Designing a minibinder for a malonate decarboxylase subunit

Our target is biotin-independent malonate decarboxylase subunit gamma: MSLPLRSLLDALFPRGHDVAVEDSVLTGTASTDDGEVTVIGTADKLEVGVDHALALAETVLASTAAHPHRPIVMLVDTAGQRLARRDELLGINGCFAHLAQTLDLARRRGARLVTLGYGESVSGGCG

We start from this 64-residue binder: MSKPSIEVYDDDGNQVLKLVLNPGLKEKAEKQREKVREKYKDSDNRFLLYLVTNVIIAVRKAAQ

This is the structural model for those sequences.
């Protein structure tokens, strides 16, 4: 059982959101009491590949160029991620290093970055 | 049994909130909210506080 992504977005951004999901990659914007924010993320237990990382990085770079102080919210689907090597998912290989550098640039230019891991956690006591 | 959960990290990568939908969630959520408010009371990071509040609302709705 998990929090449905749509319900999470509605609750996080009750003033409205325009977030597209394509190939389990989230990109878009949302409205808050303090203005618009850039939204990026993953869904559907996505194992992030090169094309996914490049799409995320492109969105971050565009946000930084147009709105350097606009906050960036990253929604990460944590379900199933324990089967992948997490350091390779967002780590230092070429495509993930590029994404990490674009996020670091955004932060240095003044963007607040907030990361939300959403998904499922295993309850204790089942065994 | 899996339960819905959410974790929030600040821009330095520190975990500021972790909530699992289980009994006692309301008390845990309020305690963590106050911890975040105290840690960031003199900060200009109002966006983090705004988002944490909305996360708590979302998690409480899912627990209903």
């Amino acid at each position: 059982m998990s929090l449905p992504l749509r319900s999470l977005l509605d609750a996080l951004f009750p003033r409205g959101h325009d977030v597209a999901v394509e190939d389990s990659v989230l990109t878009g914007t949302a409205s808050t009491d303090d203005g618009e924010v850039t939204v990026i993320g993953t869904a559907d237990k996505l194992e992030v590949g090169v094309d996914h990382a490049l799409a995320l990085a492109e969105t971050v770079l565009a946000s930084t160029a147009a709105h350097p102080h606009r906050p960036i919210v990253m929604l990460v689907d944590t379900a199933g991620q324990r089967l992948a090597r997490r350091d390779e998912l967002l780590g230092i290989n070429g495509c993930f290093a590029h994404l990490a550098q674009t996020l670091d640039l955004a932060r240095r230019r003044g963007a607040r970055l907030v990361t939300l891991g959403y998904g499922e956690s295993v309850s204790g006591g089942c065994g | 049994m899996s339960k819905p959960s959410i974790e929030v990290y600040d821009d330095d990568g520190n975990q500021v909130l972790k909530l699992v939908l289980n009994p006692g969630l309301k008390e845990k959520a309020e305690k963590q909210r106050e911890k975040v408010r105290e840690k960031y009371k003199d900060s200009d990071n109002r966006f983090l506080l705004y988002l944490v509040t909305n996360v708590i609302i979302a998690v409480r709705k899912a627990a209903q």

At the site, the binder's first strand pairs with the target's backbone from Leu113 to Ser121. Its second helix covers a hydrophobic patch including target Leu12, Phe13, Val73 and Val114, while acidic binder loops meet target Arg107 and Arg112. Every structure and outcome here is computed, not measured. Substitutions always refer to the binder.

We begin with R46G + L48V, in the second helix, where Arg46 forms a salt bridge with target Asp34 and Leu48 rests on target Val114. Predicted affinity decreases, and no reliable complex emerges. Lost charge, a shorter side chain or glycine's flexibility could each contribute.

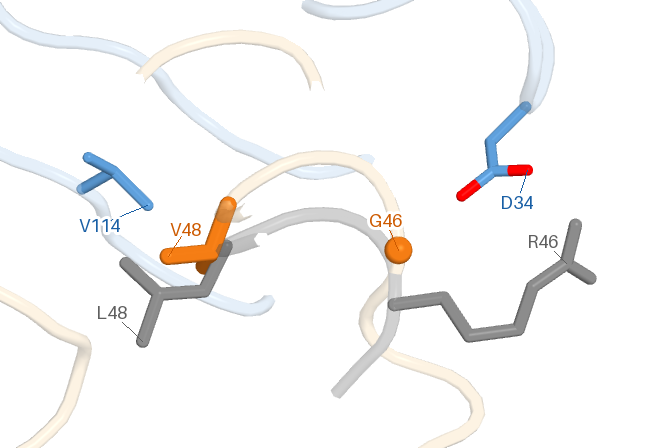
R46G + L48V beside target Asp34 and Val114, with old side chains gray, new ones orange and target residues blue. Throughout, dashed lines are the polar contacts of just the one model drawn; the text counts only contacts that most of the models share.

Next is E7D + N54F. Strand residue Glu7 pairs with target Gly117, and helical Asn54 touches target Leu12 and hydrogen-bonds to its backbone. This variant is inferior by the score. The strand pairing survives and Phe54 contacts target Leu12 and Pro14, but its ring cannot hydrogen-bond, which may matter.

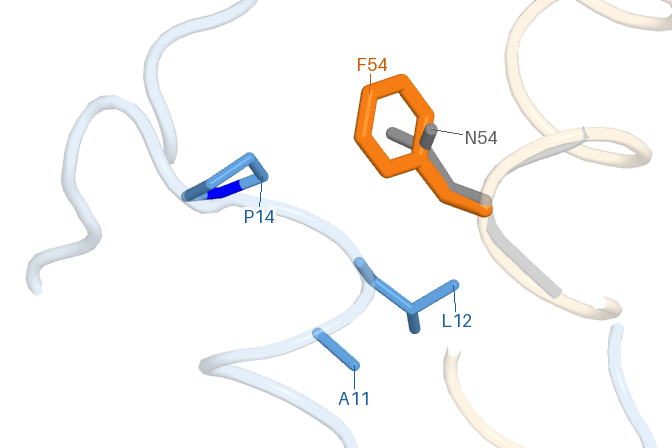
N54F with target Ala11, Leu12 and Pro14.

N54R changes the same asparagine beside target Leu12, this time alone. Predicted affinity increases, making this the current lead. Arg54 lies against target Leu12 and Pro14 and hydrogen-bonds to the backbone of target Ala11. A long stem with a polar tip seems to suit this spot, although some strand pairing and the bridge to target Asp34 disappear.

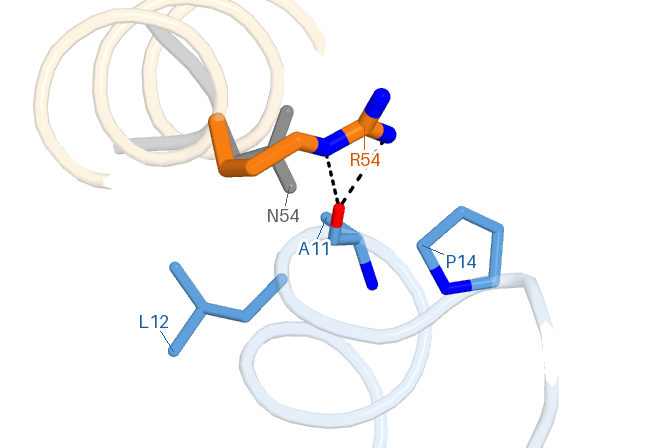
N54R with target Ala11, Leu12 and Pro14.

In M1N + L51M, terminal Met1 has no lasting contact, while helical Leu51 sits on target Val73 and Val114. The pair is predicted to strengthen binding greatly and becomes the current lead. Met51 keeps both partners and adds target Phe13, and binder Lys3 pairs with target Ser121 again. Flexible methionine may fit the patch better, but we cannot separate its effect from that of Asn1, which makes no persistent contact.

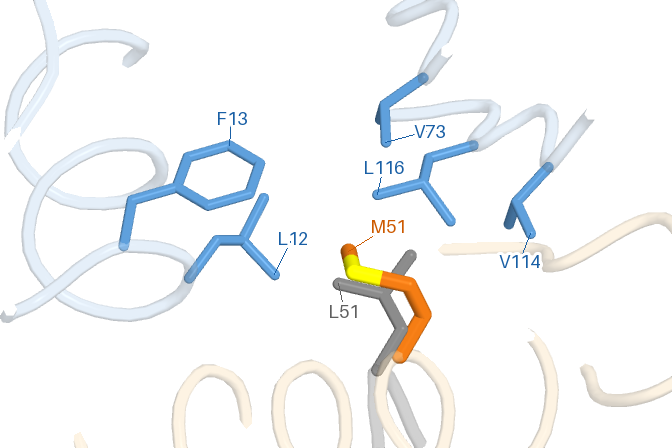
L51M with target Leu12, Phe13, Val73, Val114 and Leu116.

L21T + N45I alters two loops: Leu21 touches target Met1 and Leu3, and Asn45 contacts and hydrogen-bonds to target Arg112. By the model, this variant is less likely to bind. Thr21 loses its hold and Ile45 only grazes the arginine, so either could be responsible.

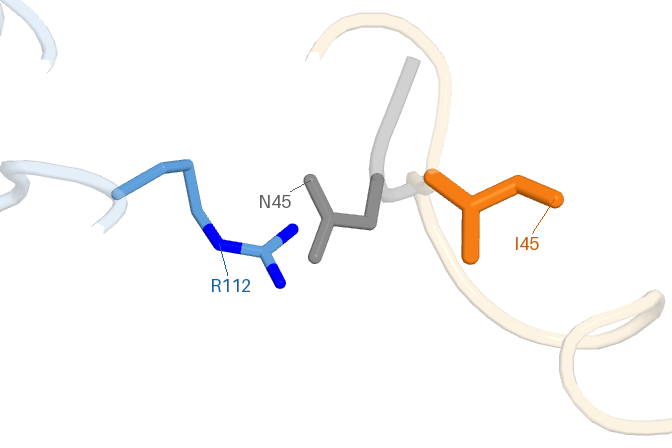
N45I with target Arg112.

Now consider D44A + A63F. Loop residue Asp44 forms a salt bridge with target Arg112, and helical Ala63 brushes target Met1. Predicted affinity decreases sharply, with no dependable placement of the binder. Removing the charge or adding a bulky ring might explain it.

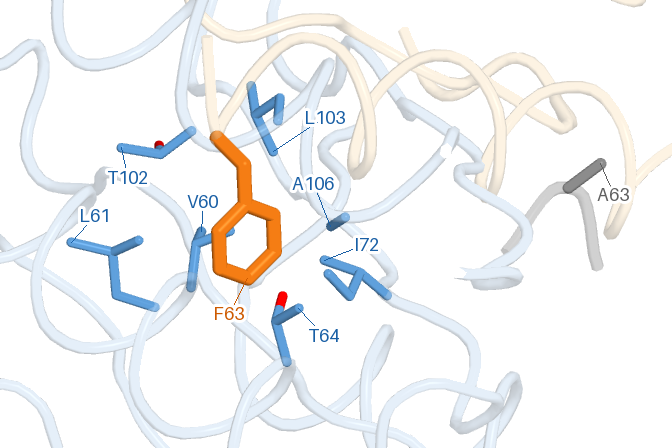
A63F, with the variant overlaid on the earlier design's pose, near target Val60, Leu61, Ile72 and Leu103.

With D11S + N45L we revisit Asn45, a partner of target Arg112. Loop residue Asp11 forms a salt bridge with that arginine and touches target Arg107 and Leu113. The pair is predicted to be very damaging. Ser11 bonds to the backbone of target Leu113, but neither new residue engages Arg112, a plausible combined cost.

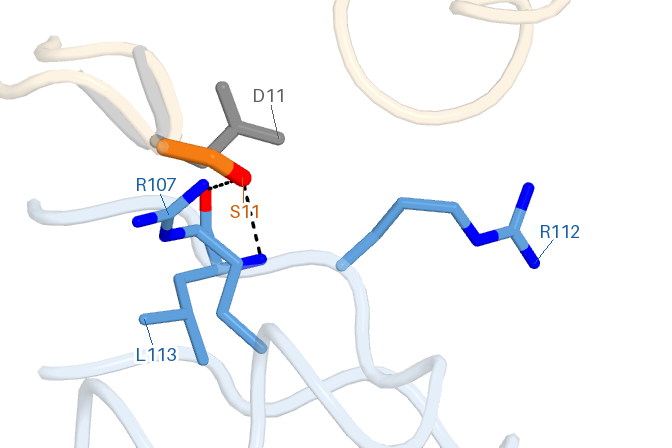
D11S with target Arg107, Arg112 and Leu113.

In K3L + K26V, strand residue Lys3 pairs with target Ser121, while Lys26, in the first helix, has no regular partner. Predicted affinity decreases. Neither replacement holds the target, and binder Ser2 stops packing against target Glu120, suggesting that the strand's end loosens.

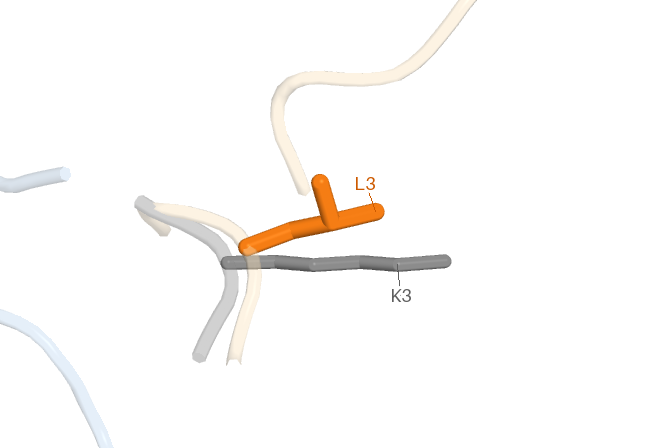
K3L, with no target residue close enough to draw.

L21D + A62S changes loop residue Leu21 and helical Ala62, both beside target Met1 and Leu3, the alanine only glancingly. The variant is superior by the score and becomes the current lead. Both new residues contact target Met1, and Asp21 hydrogen-bonds to its backbone. Binder Ile6 now meets target Leu3, and binder Leu25 meets target Met1. Together, the substitutions may settle the target's N-terminus.

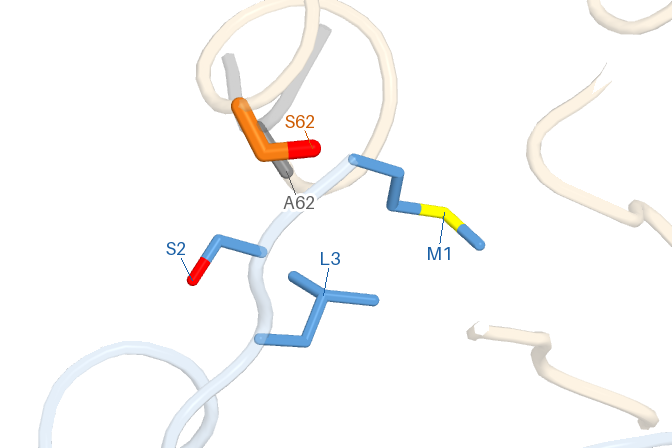
A62S with target Met1, Ser2 and Leu3.

L25V + N45D shortens that first-helix leucine on target Met1 and puts a charge on the asparagine facing target Arg112. This is predicted to weaken binding. Val25 loses its contact. Asp45 gains a salt bridge to the arginine, but binder Asp44 loses its own, so the bridge appears merely to move.

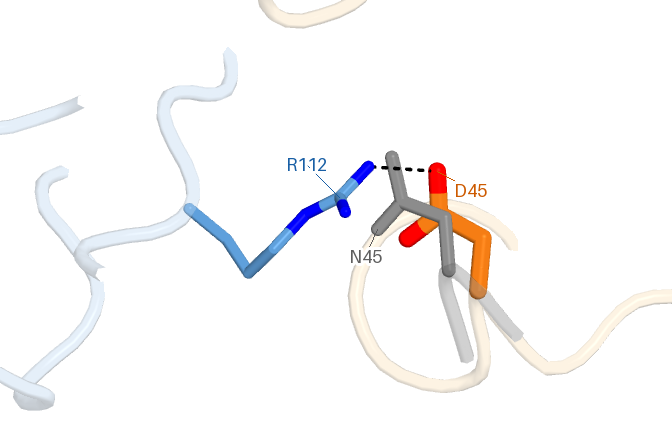
N45D with target Arg112.

D11N neutralizes the aspartate that meets target Arg107, Arg112 and Leu113. It is predicted to be tolerated, with little change, and we keep the current lead. Asn11 retains the bonds to the Leu113 backbone and touches Arg107, while binder positions 11, 45 and 47 all release Arg112. This salt bridge therefore seems dispensable.

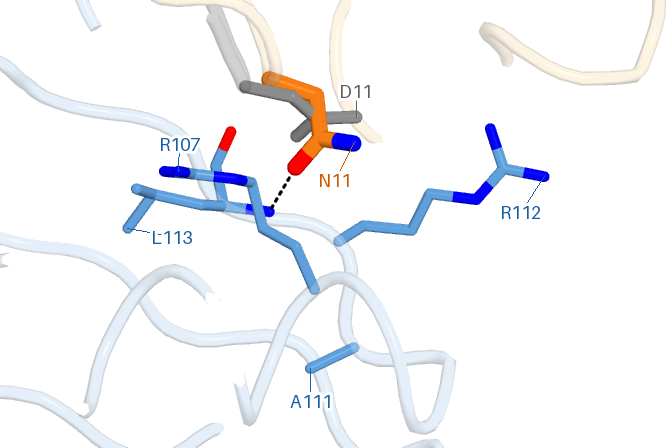
D11N with target Arg107, Ala111, Arg112 and Leu113.

P4S + D11N combines that loop substitution with a change to strand residue Pro4, which rests on target Met1. The variant is inferior by the score. Asn11 behaves as before, and Ser4 keeps the contact and adds a hydrogen bond to the methionine's backbone. The contacts offer no explanation, though losing proline's rigidity might.

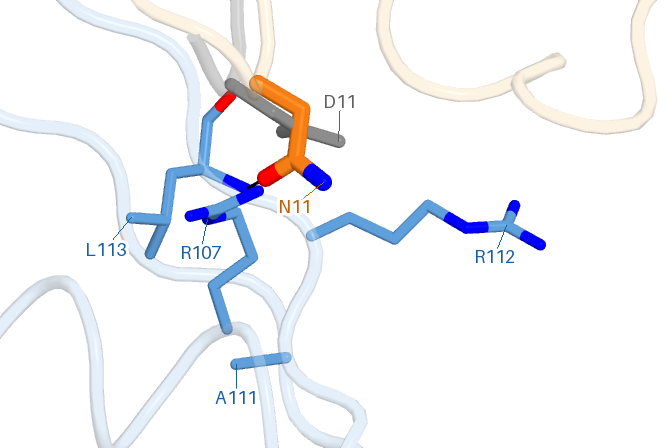
D11N, from P4S + D11N, with target Arg107, Ala111, Arg112 and Leu113.

E7Y + D11N instead includes Glu7, the strand partner of target Gly117. By the model, binding becomes far less likely. Tyr7 keeps the pairing and reaches target Glu120, but the binder shifts, and its Ser2 and Lys3 lose target Glu120 and Ser121. Since D11N alone changes little, the tyrosine or the combination probably disturbs the strand.

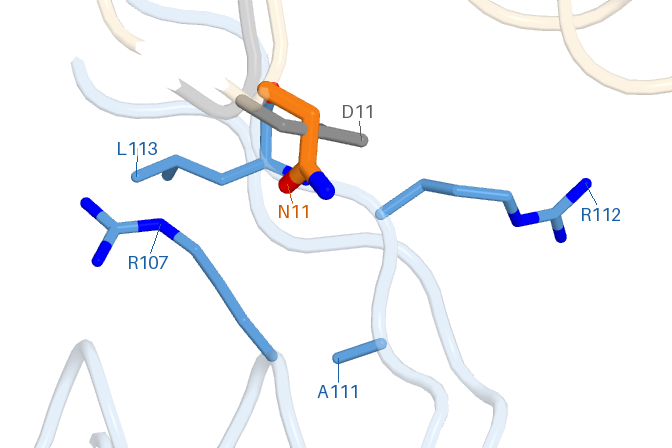
D11N, from E7Y + D11N, with target Arg107, Ala111, Arg112 and Leu113.

A58V enlarges a second-helix residue that lightly touches target Leu3, Leu8 and Ala11. Predicted affinity decreases. Val58 presses on target Ala11 and Leu12, but binder Val59 leaves target Met1 and binder Asn45 loses its hydrogen bond to target Arg112. The extra bulk may nudge the helix.

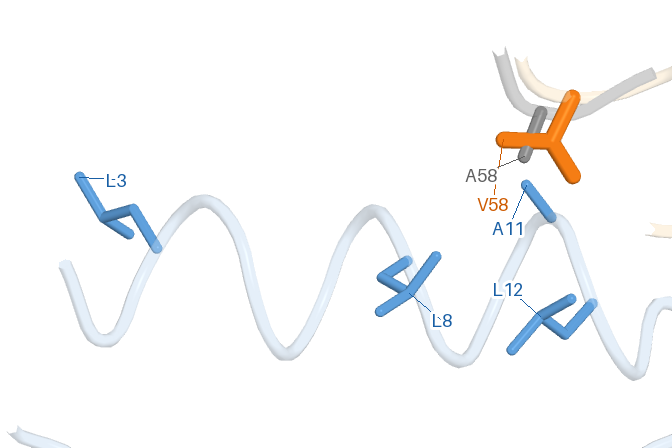
A58V with target Leu3, Leu8, Ala11 and Leu12.

P4K + V59Q replaces strand residue Pro4 and helical Val59, both lying against target Met1. The pair is predicted to be damaging. Lys4 only skims target Gly119 and Glu120, Gln59 finds no stable partner, and binder Asp21 and Ile6 lose their hydrogen bond and packing, respectively. The cradle for the target's N-terminus apparently opens.

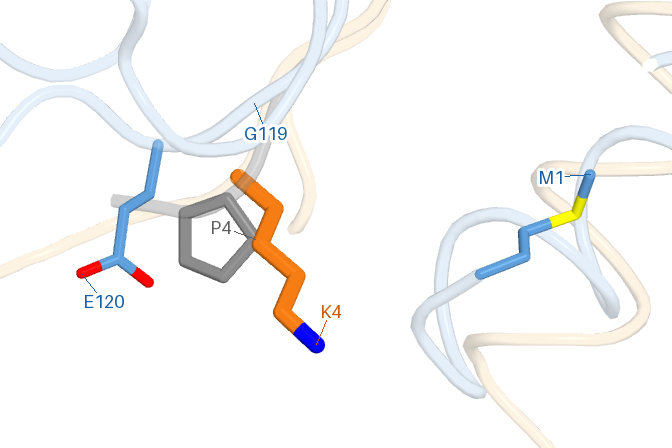
P4K with target Met1, Gly119 and Glu120.

In I6P + D11S, strand residue Ile6 touches target Leu3, and Asp11 again has its contacts with target Arg107, Arg112 and Leu113. Predicted affinity decreases steeply, and the model finds no convincing complex. Proline lacks a backbone NH and could break the strand, though the serine may contribute.

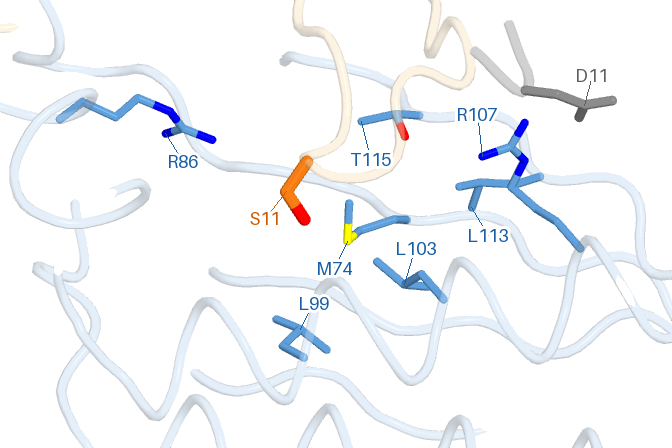
D11S, with the variant overlaid on the earlier design's pose, near target Arg107, Leu113 and Thr115.

L19Y changes a second-strand leucine that scarcely reaches target Met1. It is predicted to weaken binding considerably. Tyr19 makes no lasting contact, while binder Leu25 and Val59 lose target Met1, and binder Ser5 loses its bond to the backbone of target Ser121. Perhaps the leucine supports its neighbors from within the fold.

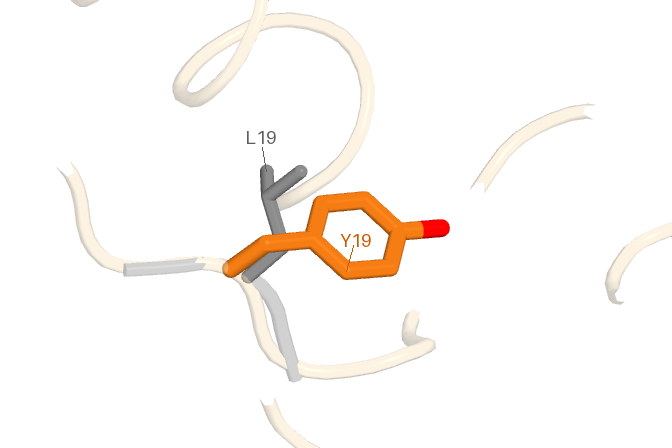
L19Y, with no target residue close enough to draw.

L19K puts a charge in place of that same leucine near target Met1. This variant is greatly inferior by the score. Lys19 has no consistent partner, binder Pro4 leaves target Met1, and binder Ser5 loses its bonds to target Gly119 and Ser121. Both replacements fit an indirect, structural role for leucine.

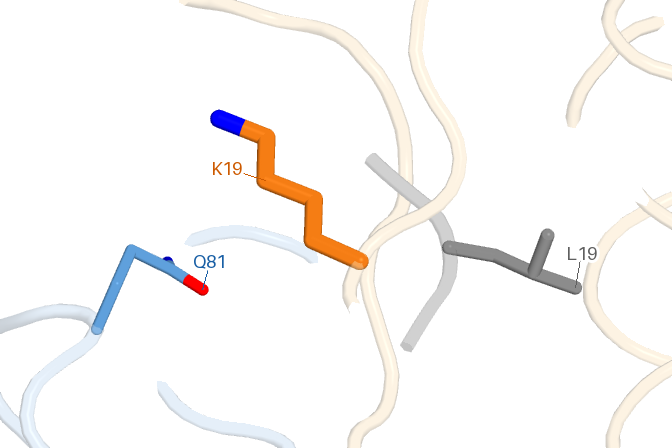
L19K with target Gln81.

The best design carries M1N + L21D + L51M + N54R + A62S. It has a confidently modelled interface and is far superior to the start by the score: NSKPSIEVYDDDGNQVLKLVDNPGLKEKAEKQREKVREKYKDSDNRFLLYMVTRVIIAVRKSAQ

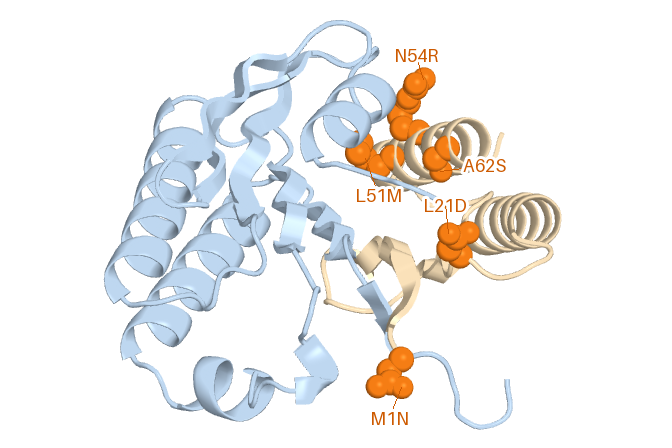
The final complex, with the target pale blue, the binder pale orange and side chains that differ from the start as orange spheres.

So what does this target want? The predictions favor an intact edge strand, with binder Lys3, Ser5, Glu7 and Tyr9 pairing along target Ser121 to Thr115. They favor hydrophobic side chains on the patch around target Val114, namely binder Phe47, Leu48 and Met51, and a long hydrogen-bond donor at binder position 54. Facing the target's arginines, the preferred design keeps Asp12, Asp44 and Asn45, while position 11 accepts aspartate or asparagine. Around target Met1, the predictions favor nonpolar binder Pro4, Leu25 and Val59, together with the polar pair Asp21 and Ser62.

On the binder, the clearest things to avoid are tyrosine or lysine in place of Leu19, and valine at 58. Proline at 6, tyrosine at 7 and hydrophobic residues at 45 also look unfavorable, although each is tested only alongside another substitution. An added contact may not raise predicted affinity if it unsettles those already there.